User: How does a nanobody grip a surface where nonpolar side chains lie among acids and bases that are costly to strip of water? That is the problem at this largely helical site on a putative Rho GTPase.

The target is: MKTIKCTVLGDGGVGKTSLIVTYTTDVFPDEYIPTCIIDFSKIVLIEKTPVDLKLCDFAKYTDYDRINRLIYQNTDVFVLCFSLVSHTSLDNIVTKWKPEVAYNFPNVPCLLVGTKLDLKYDKNTINKLTTKATHVITTEEGLDAAKSIGAYRYIECSALSQVNLENVFNEAIKIVLAQKSNN

The starting nanobody is: QVQLQESGGGLVQPGGSLRLSCAASGFTLIIETMGWFRQAPGKEREFVAASSRSDGSTNYADSVKGRFTISTDNAKNTVYLQMNSLNSGDTAVYYCAATRFIVGAYPSPKYYDYWGQGTQVTVSS

In silico complex, binder last:
């Protein structure tokens, strides 16, 4: 059975840990889960192929670049997450997260994932963003970012409602399997 | 990498029908959405229709809804465009296009990575 390492990156507060926990347990966490380093594993069937999917979430070692590189070792695919209700989190994908992985791991594919899709249509959220002279991130803005960073896919999802949740990781697995078949 | 080959264009009378096909070859696993654009002389390339693999969704430009139908044969990596009730406004070069993204509601050519060479459709009386 093939093992695939998927490392989930993005600003704190975009919901990386909730995404991983809900995907692996089918239960949305009620409480904040402090993230230092989290390893999760799930066996996934993709077109008759069983895959041991290892999920890594990392949030707290930004001051120690050498430790960060050790945590990223052997990553087969990066899932770069931003929040659909935070332009800063998307800007940081383009200016911080993608450049870091591209510099250190230029041949590892990435996906771009917009989280908190359930809030994108929430009236209270939209009103709060309008009060701050900003708006929810449109799908076109996400697609533009995905194209600019060379992402293999762009997916909008919600851990709360589980919309597209499985699709994020199914697509990550498919890209890795496709690359390995070209070897 | 990915190559797209259109076929099925030609000359047709108003009210007539044509069926275009587009076959993808090469590294086709990357393709998520296949679709059609068209370009009349002196005009910008415009969206016609698209179909996405993962959710099976289809999208059409308003000018062709009800007259054109997009369909796929995923085993052959082929997309089809059935064009019915053709009129002179449908005269154009039709381009097959493909992308790694789900872009059905966002019909900009900038999101499509791969393009065919085009096939001429001419509607004349």
């Amino acid at each position: 059975m093939k093992t695939i390492k998927c490392t989930v990156l993005g600003d704190g507060g975009v919901g990386k840990t909730s995404l991983i926990v809900t995907y692996t347990t089918d239960v949305f966490p009620d409480e904040y889960i402090p993230t230092c380093i989290i390893d999760f594993s799930k066996i996934v069937l993709i077109e008759k192929t069983p895959v041991d999917l290892k999920l890594c979430d990392f949030a707290k070692y930004t001051d120690y670049d050498r430790i960060n590189r050790l945590i990223y070792q052997n990553t087969d695919v990066f899932v770069l997450c931003f929040s659909l209700v935070s332009h800063t989190s998307l800007d940081n994908i383009v200016t911080k997260w993608k450049p870091e992985v591209a510099y250190n791991f230029p041949n590892v594919p990435c996906l771009l994932v917009g989280t908190k899709l359930d809030l994108k249509y929430d009236k209270n959220t939209i009103n709060k963003l309008t009060t701050k002279a900003t708006h929810v991130i449109t799908t076109e803005e996400g697609l533009d970012a995905a194209k600019s960073i060379g992402a293999y896919r762009y997916i909008e999802c919600s851990a709360l409602s589980q919309v597209n949740l499985e699709n994020v990781f199914n697509e990550a697995i498919k890209i890795v399997l496709a690359q390995k078949s070209n070897n | 990498q990915v190559q797209l080959q259109e076929s099925g264009g030609g000359l047709v009378q108003p009210g007539g029908s044509l069926r275009l096909s587009c076959a993808a070859s090469g590294f086709t696993l990357i393709i998520e959405t296949m679709g059609w654009f068209r370009q009349a002389p002196g005009k910008e390339r415009e969206f016609v229709a698209a179909s996405s693999r993962s959710d099976g969704s289809t999208n059409y430009a308003d000018s062709v809804k009800g007259r054109f139908t997009i369909s796929t044969d995923n085993a052959k990596n082929t997309v089809y465009l059935q064009m019915n009730s053709l009129n002179s406004g449908d005269t154009a070069v039709y381009y097959c296009a493909a992308t790694r993204f789900i872009v059905g509601a966002y019909p900009s050519p900038k999101y499509y990575d791969y393009w065919g060479q085009g096939t001429q459709v001419t509607v004349s009386s």

Advisor: It has to cover the nonpolar patches while giving nearby charges a partner or access to water. All structures and binding effects discussed here are computed, not measured.

User: The first swap in the binder is Phe101Val, in CDR3. Phe101 lies against target Leu143, Ala146, Lys147, Arg153 and Tyr154. What happens?

Advisor: It is strongly disfavored by the calculation, and no reliable binding pose emerges. Valine is probably too short to span this patch between helix and strand. The starting design remains the running best.

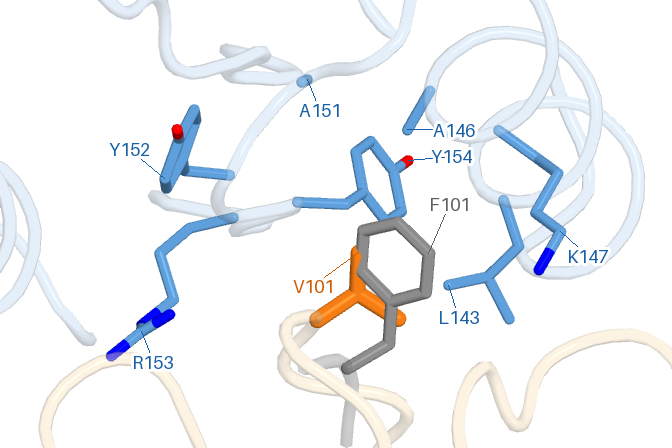
Phe101Val near target Leu143, Lys147 and Tyr154, with the old side chain gray, the new one orange and target residues blue. Only one of the repeated predictions is pictured each time, with dashes for its possible hydrogen bonds; a bond that most other predictions lack is treated as absent in the text.

User: What about Leu29Phe in CDR1, where leucine touches target Ala178?

Advisor: It ranks higher and becomes the running best. Phe29 contacts target Lys174, Ile175 and Ala178, and its backbone hydrogen bonds to Arg153. The ring likely helps by covering more helix. Binder Glu32 also loses its close approach to the like-charged target Glu171.

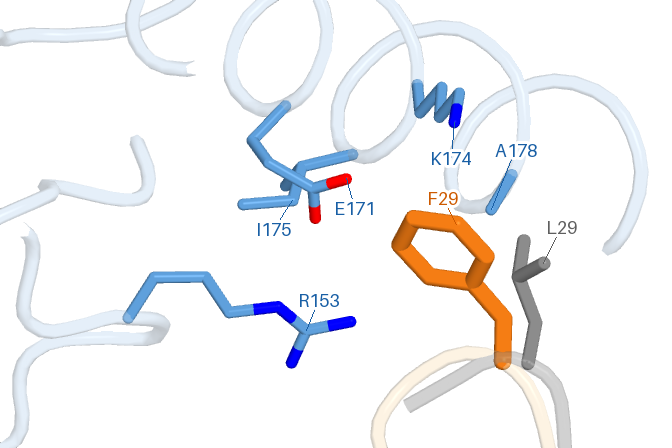
Leu29Phe beside target Arg153, Lys174, Ile175 and Ala178.

User: Next is Thr99Ser, at a CDR3 position with no lasting target contact.

Advisor: This is predicted to stabilize the complex and is carried forward. Serine makes no lasting contact either, so the contacts leave the gain unexplained.

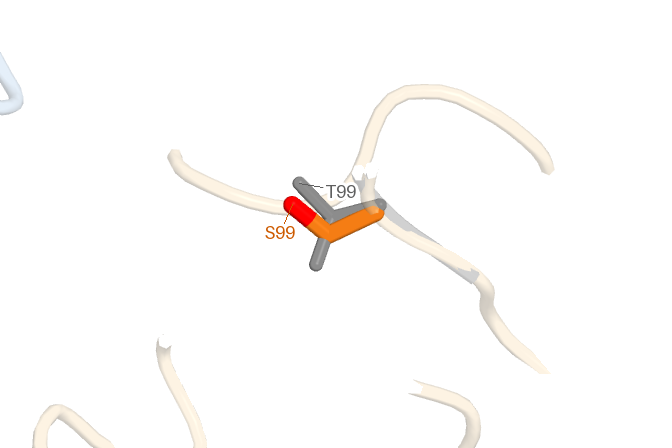
Thr99Ser, with no target residue close enough to draw.

User: And Ala105Asn, also in CDR3 and without a steady target partner?

Advisor: It ranks about level with the running best. Asparagine finds no partner either, and Ala105 stays.

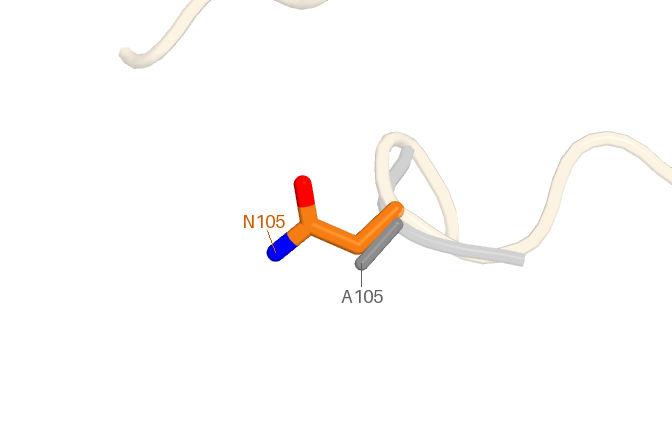
Ala105Asn, with no target residue within drawing range.

User: Tyr111 in CDR3 rests on target Leu143 and Asp144, hydrogen bonding to the latter. How does Tyr111Val fare?

Advisor: It ranks far lower, and the binder cannot be placed with confidence. Valine presumably lacks both the reach of the ring and a hydroxyl for the acid.

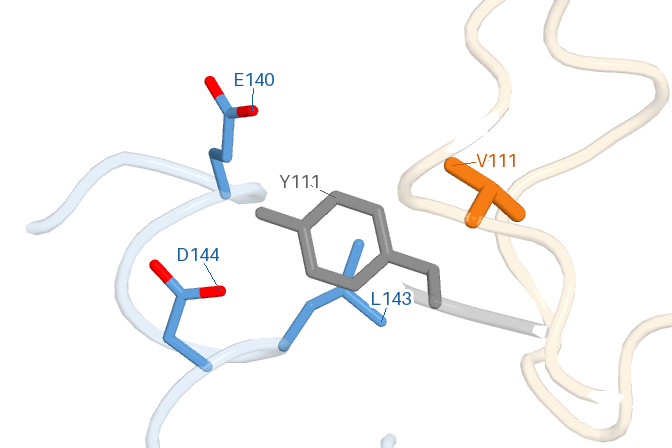
Tyr111Val beside target Glu140, Leu143 and Asp144.

User: What does Phe101Gly do, where the ring spans the patch from target Leu143 to Tyr154?

Advisor: It is predicted to destabilize the complex greatly, leaving no dependable pose. Without a side chain, that patch probably goes uncovered.

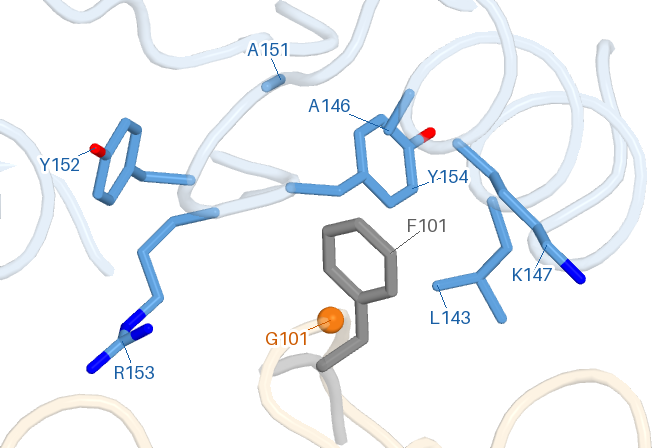
Phe101Gly among target Leu143, Ala146, Lys147 and Tyr154.

User: Then comes Arg100Gln + Phe101Met. Phe101 covers that same patch, while Arg100 touches target Tyr152, hydrogen bonds to the Ala151 backbone and makes a backbone hydrogen bond to Arg153.

Advisor: The pair is far inferior by the score and yields no trustworthy pose. Flexible methionine may replace a flat ring poorly, and glutamine may lack arginine's reach, but their effects cannot be separated.

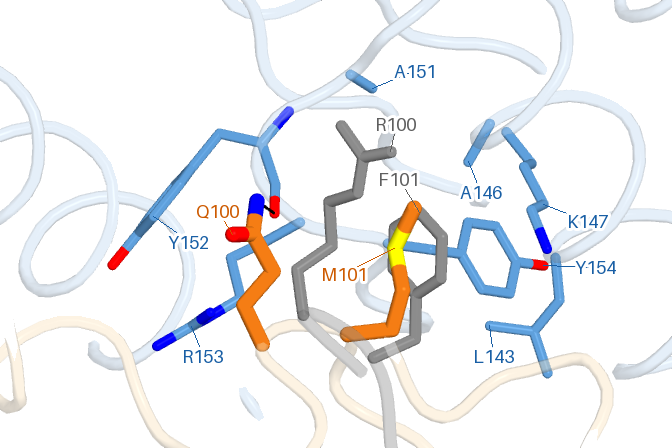
Arg100Gln + Phe101Met near target Leu143, Ala151, Tyr152 and Arg153.

User: How about Tyr106Arg? This CDR3 tyrosine lies over target Thr139, Glu140 and Leu143.

Advisor: The variant is predicted to bind much more weakly, and its placement is uncertain. Although arginine could in principle pair with target Glu140, this spot seems to prefer a ring's broad face.

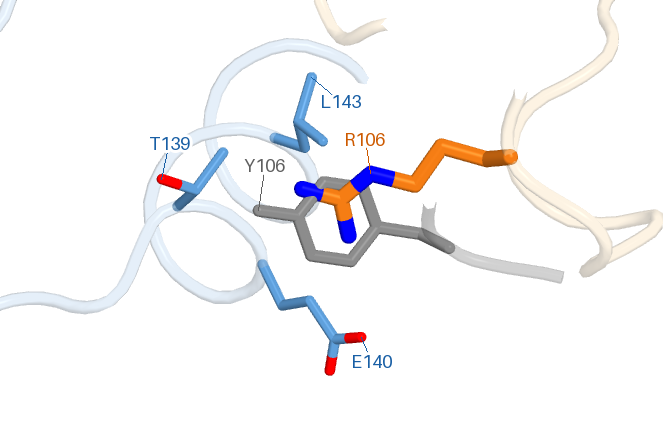
Tyr106Arg beside target Thr139, Glu140 and Leu143.

User: The next step is Gly104Thr + Ser108Arg, in CDR3. Neither original residue keeps contact with the target.

Advisor: The pair is favored by the calculation, and both swaps join Phe29 and Ser99 in the running best. Arg108 forms a salt bridge with target Glu140, while Thr104 has no steady partner. The bridge is a plausible reason, though neither swap is tested alone.

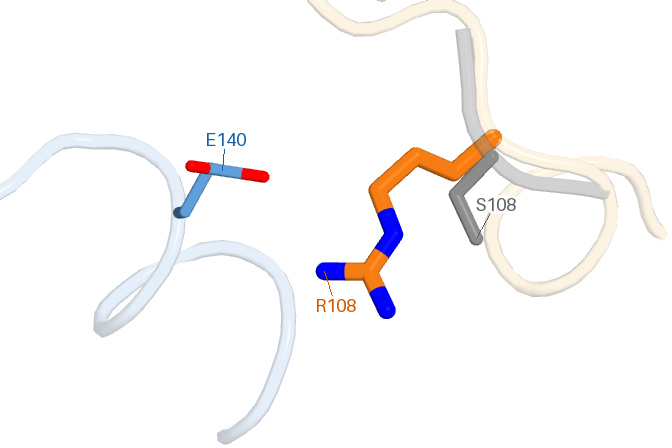
Ser108Arg beside target Glu140.

User: What follows from Tyr106Gly, at the ring covering target Thr139, Glu140 and Leu143?

Advisor: It ranks far lower. Gly106 holds none of those contacts. Together with the arginine result, this suggests that the ring's packing matters, and Tyr106 stays.

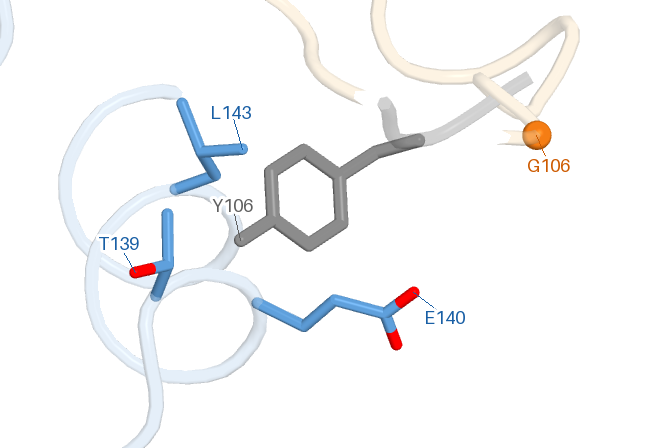
Tyr106Gly near target Thr139, Glu140 and Leu143.

User: And Tyr111Ile? Here tyrosine touches target Leu143 and Asp144, with hydrogen bonds to Asp144 and the Glu140 backbone.

Advisor: It is inferior by the score and is dropped. Ile111 touches target Leu143 and Lys147 but makes neither hydrogen bond. Target Asp144 trades its salt bridge with binder Lys110 for one with Arg108, and binder Phe101 and Arg108 gain some packing. These shifts apparently cannot make up for the lost ring and hydroxyl.

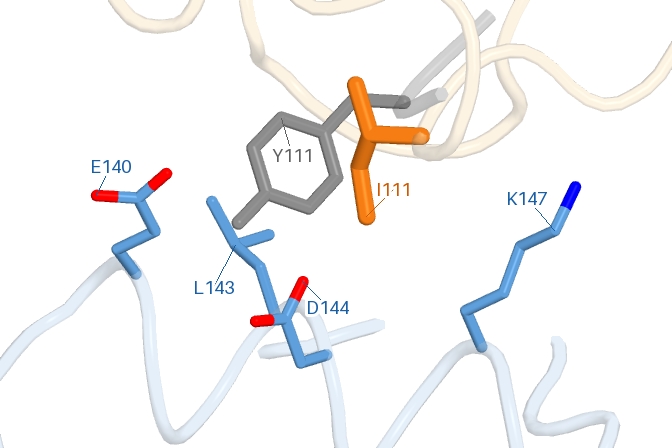
Tyr111Ile among target Glu140, Leu143, Asp144 and Lys147.

User: Next is Phe29Tyr + Val103Leu. Phe29 meets target Arg153, Lys174, Ile175 and Ala178, and Val103 in CDR3 touches target Leu143.

Advisor: This variant is predicted to bind more weakly and is set aside. Both new residues keep the same partners, so the contacts offer no explanation.

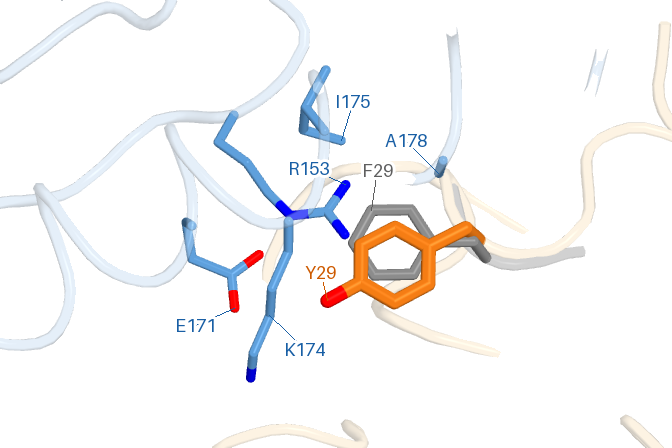
Phe29Tyr beside target Arg153, Lys174, Ile175 and Ala178.

User: What about Phe29Tyr alone, starting from those same contacts?

Advisor: The ranking is essentially unchanged, so Phe29 stays. Tyrosine keeps the packing and the backbone hydrogen bond. This points to Val103Leu as the liability in the previous step, perhaps because leucine fits less well against target Leu143.

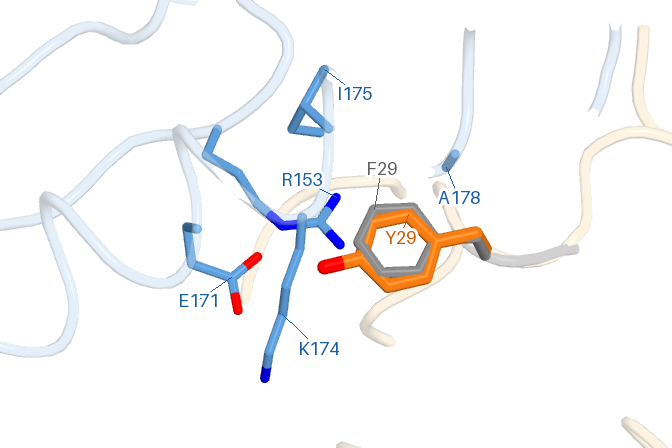
Phe29Tyr near target Glu171, Lys174, Ile175 and Ala178.

User: In the running best, Glu32 of CDR1 again sits near target Glu171, acid beside acid. What does Glu32Tyr do?

Advisor: The calculation strongly disfavors it. Tyr32 touches target Arg153 and Glu171 and hydrogen bonds to the latter. However, binder Phe27 loses target Ala178, and binder Phe29 loses its bond to Arg153 and its contact with Lys174. The bulky ring probably displaces CDR1, costing more than it gains.

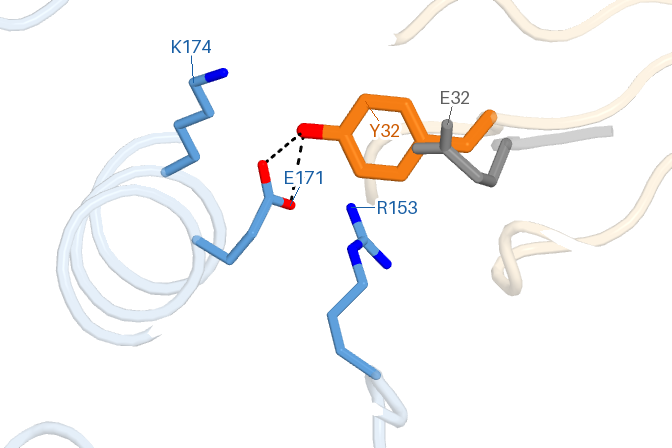
Glu32Tyr beside target Arg153, Glu171 and Lys174.

User: And Glu32Arg + Tyr106Ser, changing the acid near target Glu171 and the ring over target Thr139, Glu140 and Leu143?

Advisor: The pair ranks far lower and is not kept. Arg32 forms a salt bridge with target Glu171 but also lies against the positive Arg153. Ser106 touches only target Glu140. Either repulsion or lost packing could be responsible.

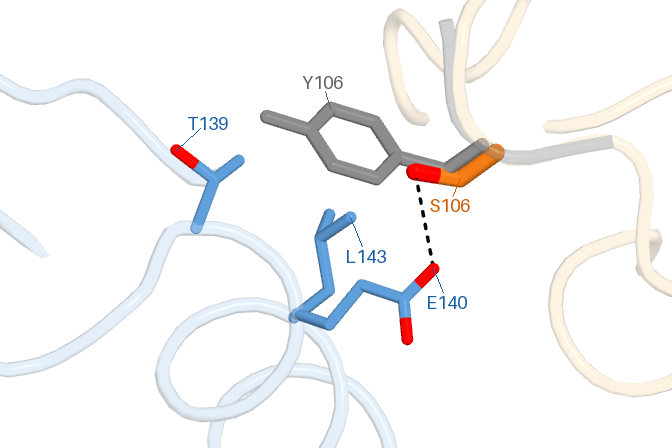
Tyr106Ser beside target Thr139, Glu140 and Leu143.

User: What of Arg108Phe + Tyr111Trp? Arg108 pairs with target Glu140, while Tyr111 rests on target Leu143 and bonds to Asp144 and the Glu140 backbone.

Advisor: Together they are predicted to destabilize the complex. Phe108 has no steady partner, and Trp111 covers target Glu140, Leu143 and Asp144 without hydrogen bonding. Losing polar links to these acids is the likely cost, though each swap's share is unknown.

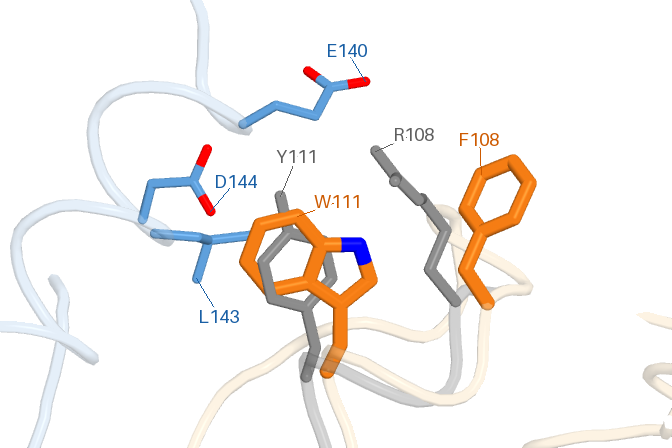
Arg108Phe + Tyr111Trp near target Glu140, Leu143 and Asp144.

User: Which design is best overall?

Advisor: The one carrying Leu29Phe + Thr99Ser + Gly104Thr + Ser108Arg. It ranks far higher than the start, and its interface is predicted with confidence.

Its sequence is: QVQLQESGGGLVQPGGSLRLSCAASGFTFIIETMGWFRQAPGKEREFVAASSRSDGSTNYADSVKGRFTISTDNAKNTVYLQMNSLNSGDTAVYYCAASRFIVTAYPRPKYYDYWGQGTQVTVSS

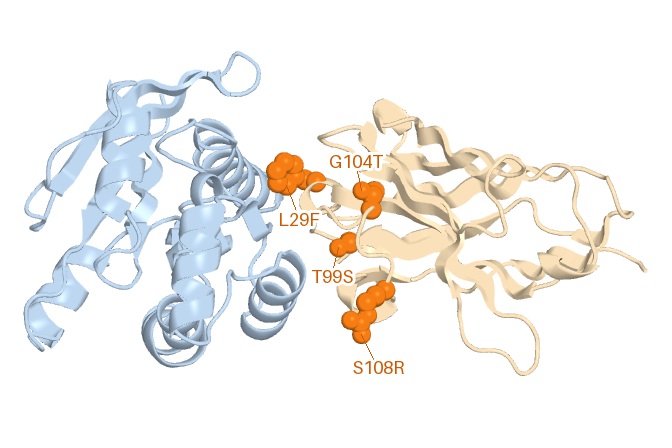
The final complex, with the target pale blue, the binder pale orange and side chains that differ from the start as orange spheres.

User: So what does this target want from a binder?

Advisor: The predictions favor CDR3 rings gathered around target Leu143: Phe101 between helix and strand, Tyr106 along the helix, and Tyr111 hydrogen bonding to target Asp144. In CDR1 they favor phenylalanine or tyrosine at position 29, against target Lys174, Ile175 and Ala178.

Around this core, the favored design pairs binder Arg108 and Lys110 with target Glu140 and Asp144, and holds target Arg153 through backbone hydrogen bonds. Serine is preferred to threonine at binder position 99, despite making no steady contact.

The predictions argue against nonaromatic replacements at binder positions 101, 106 and 111, and probably against enlarging Val103. They also favor keeping Glu32 over tyrosine, since relieving an apparent charge conflict can cost neighboring residues their contacts.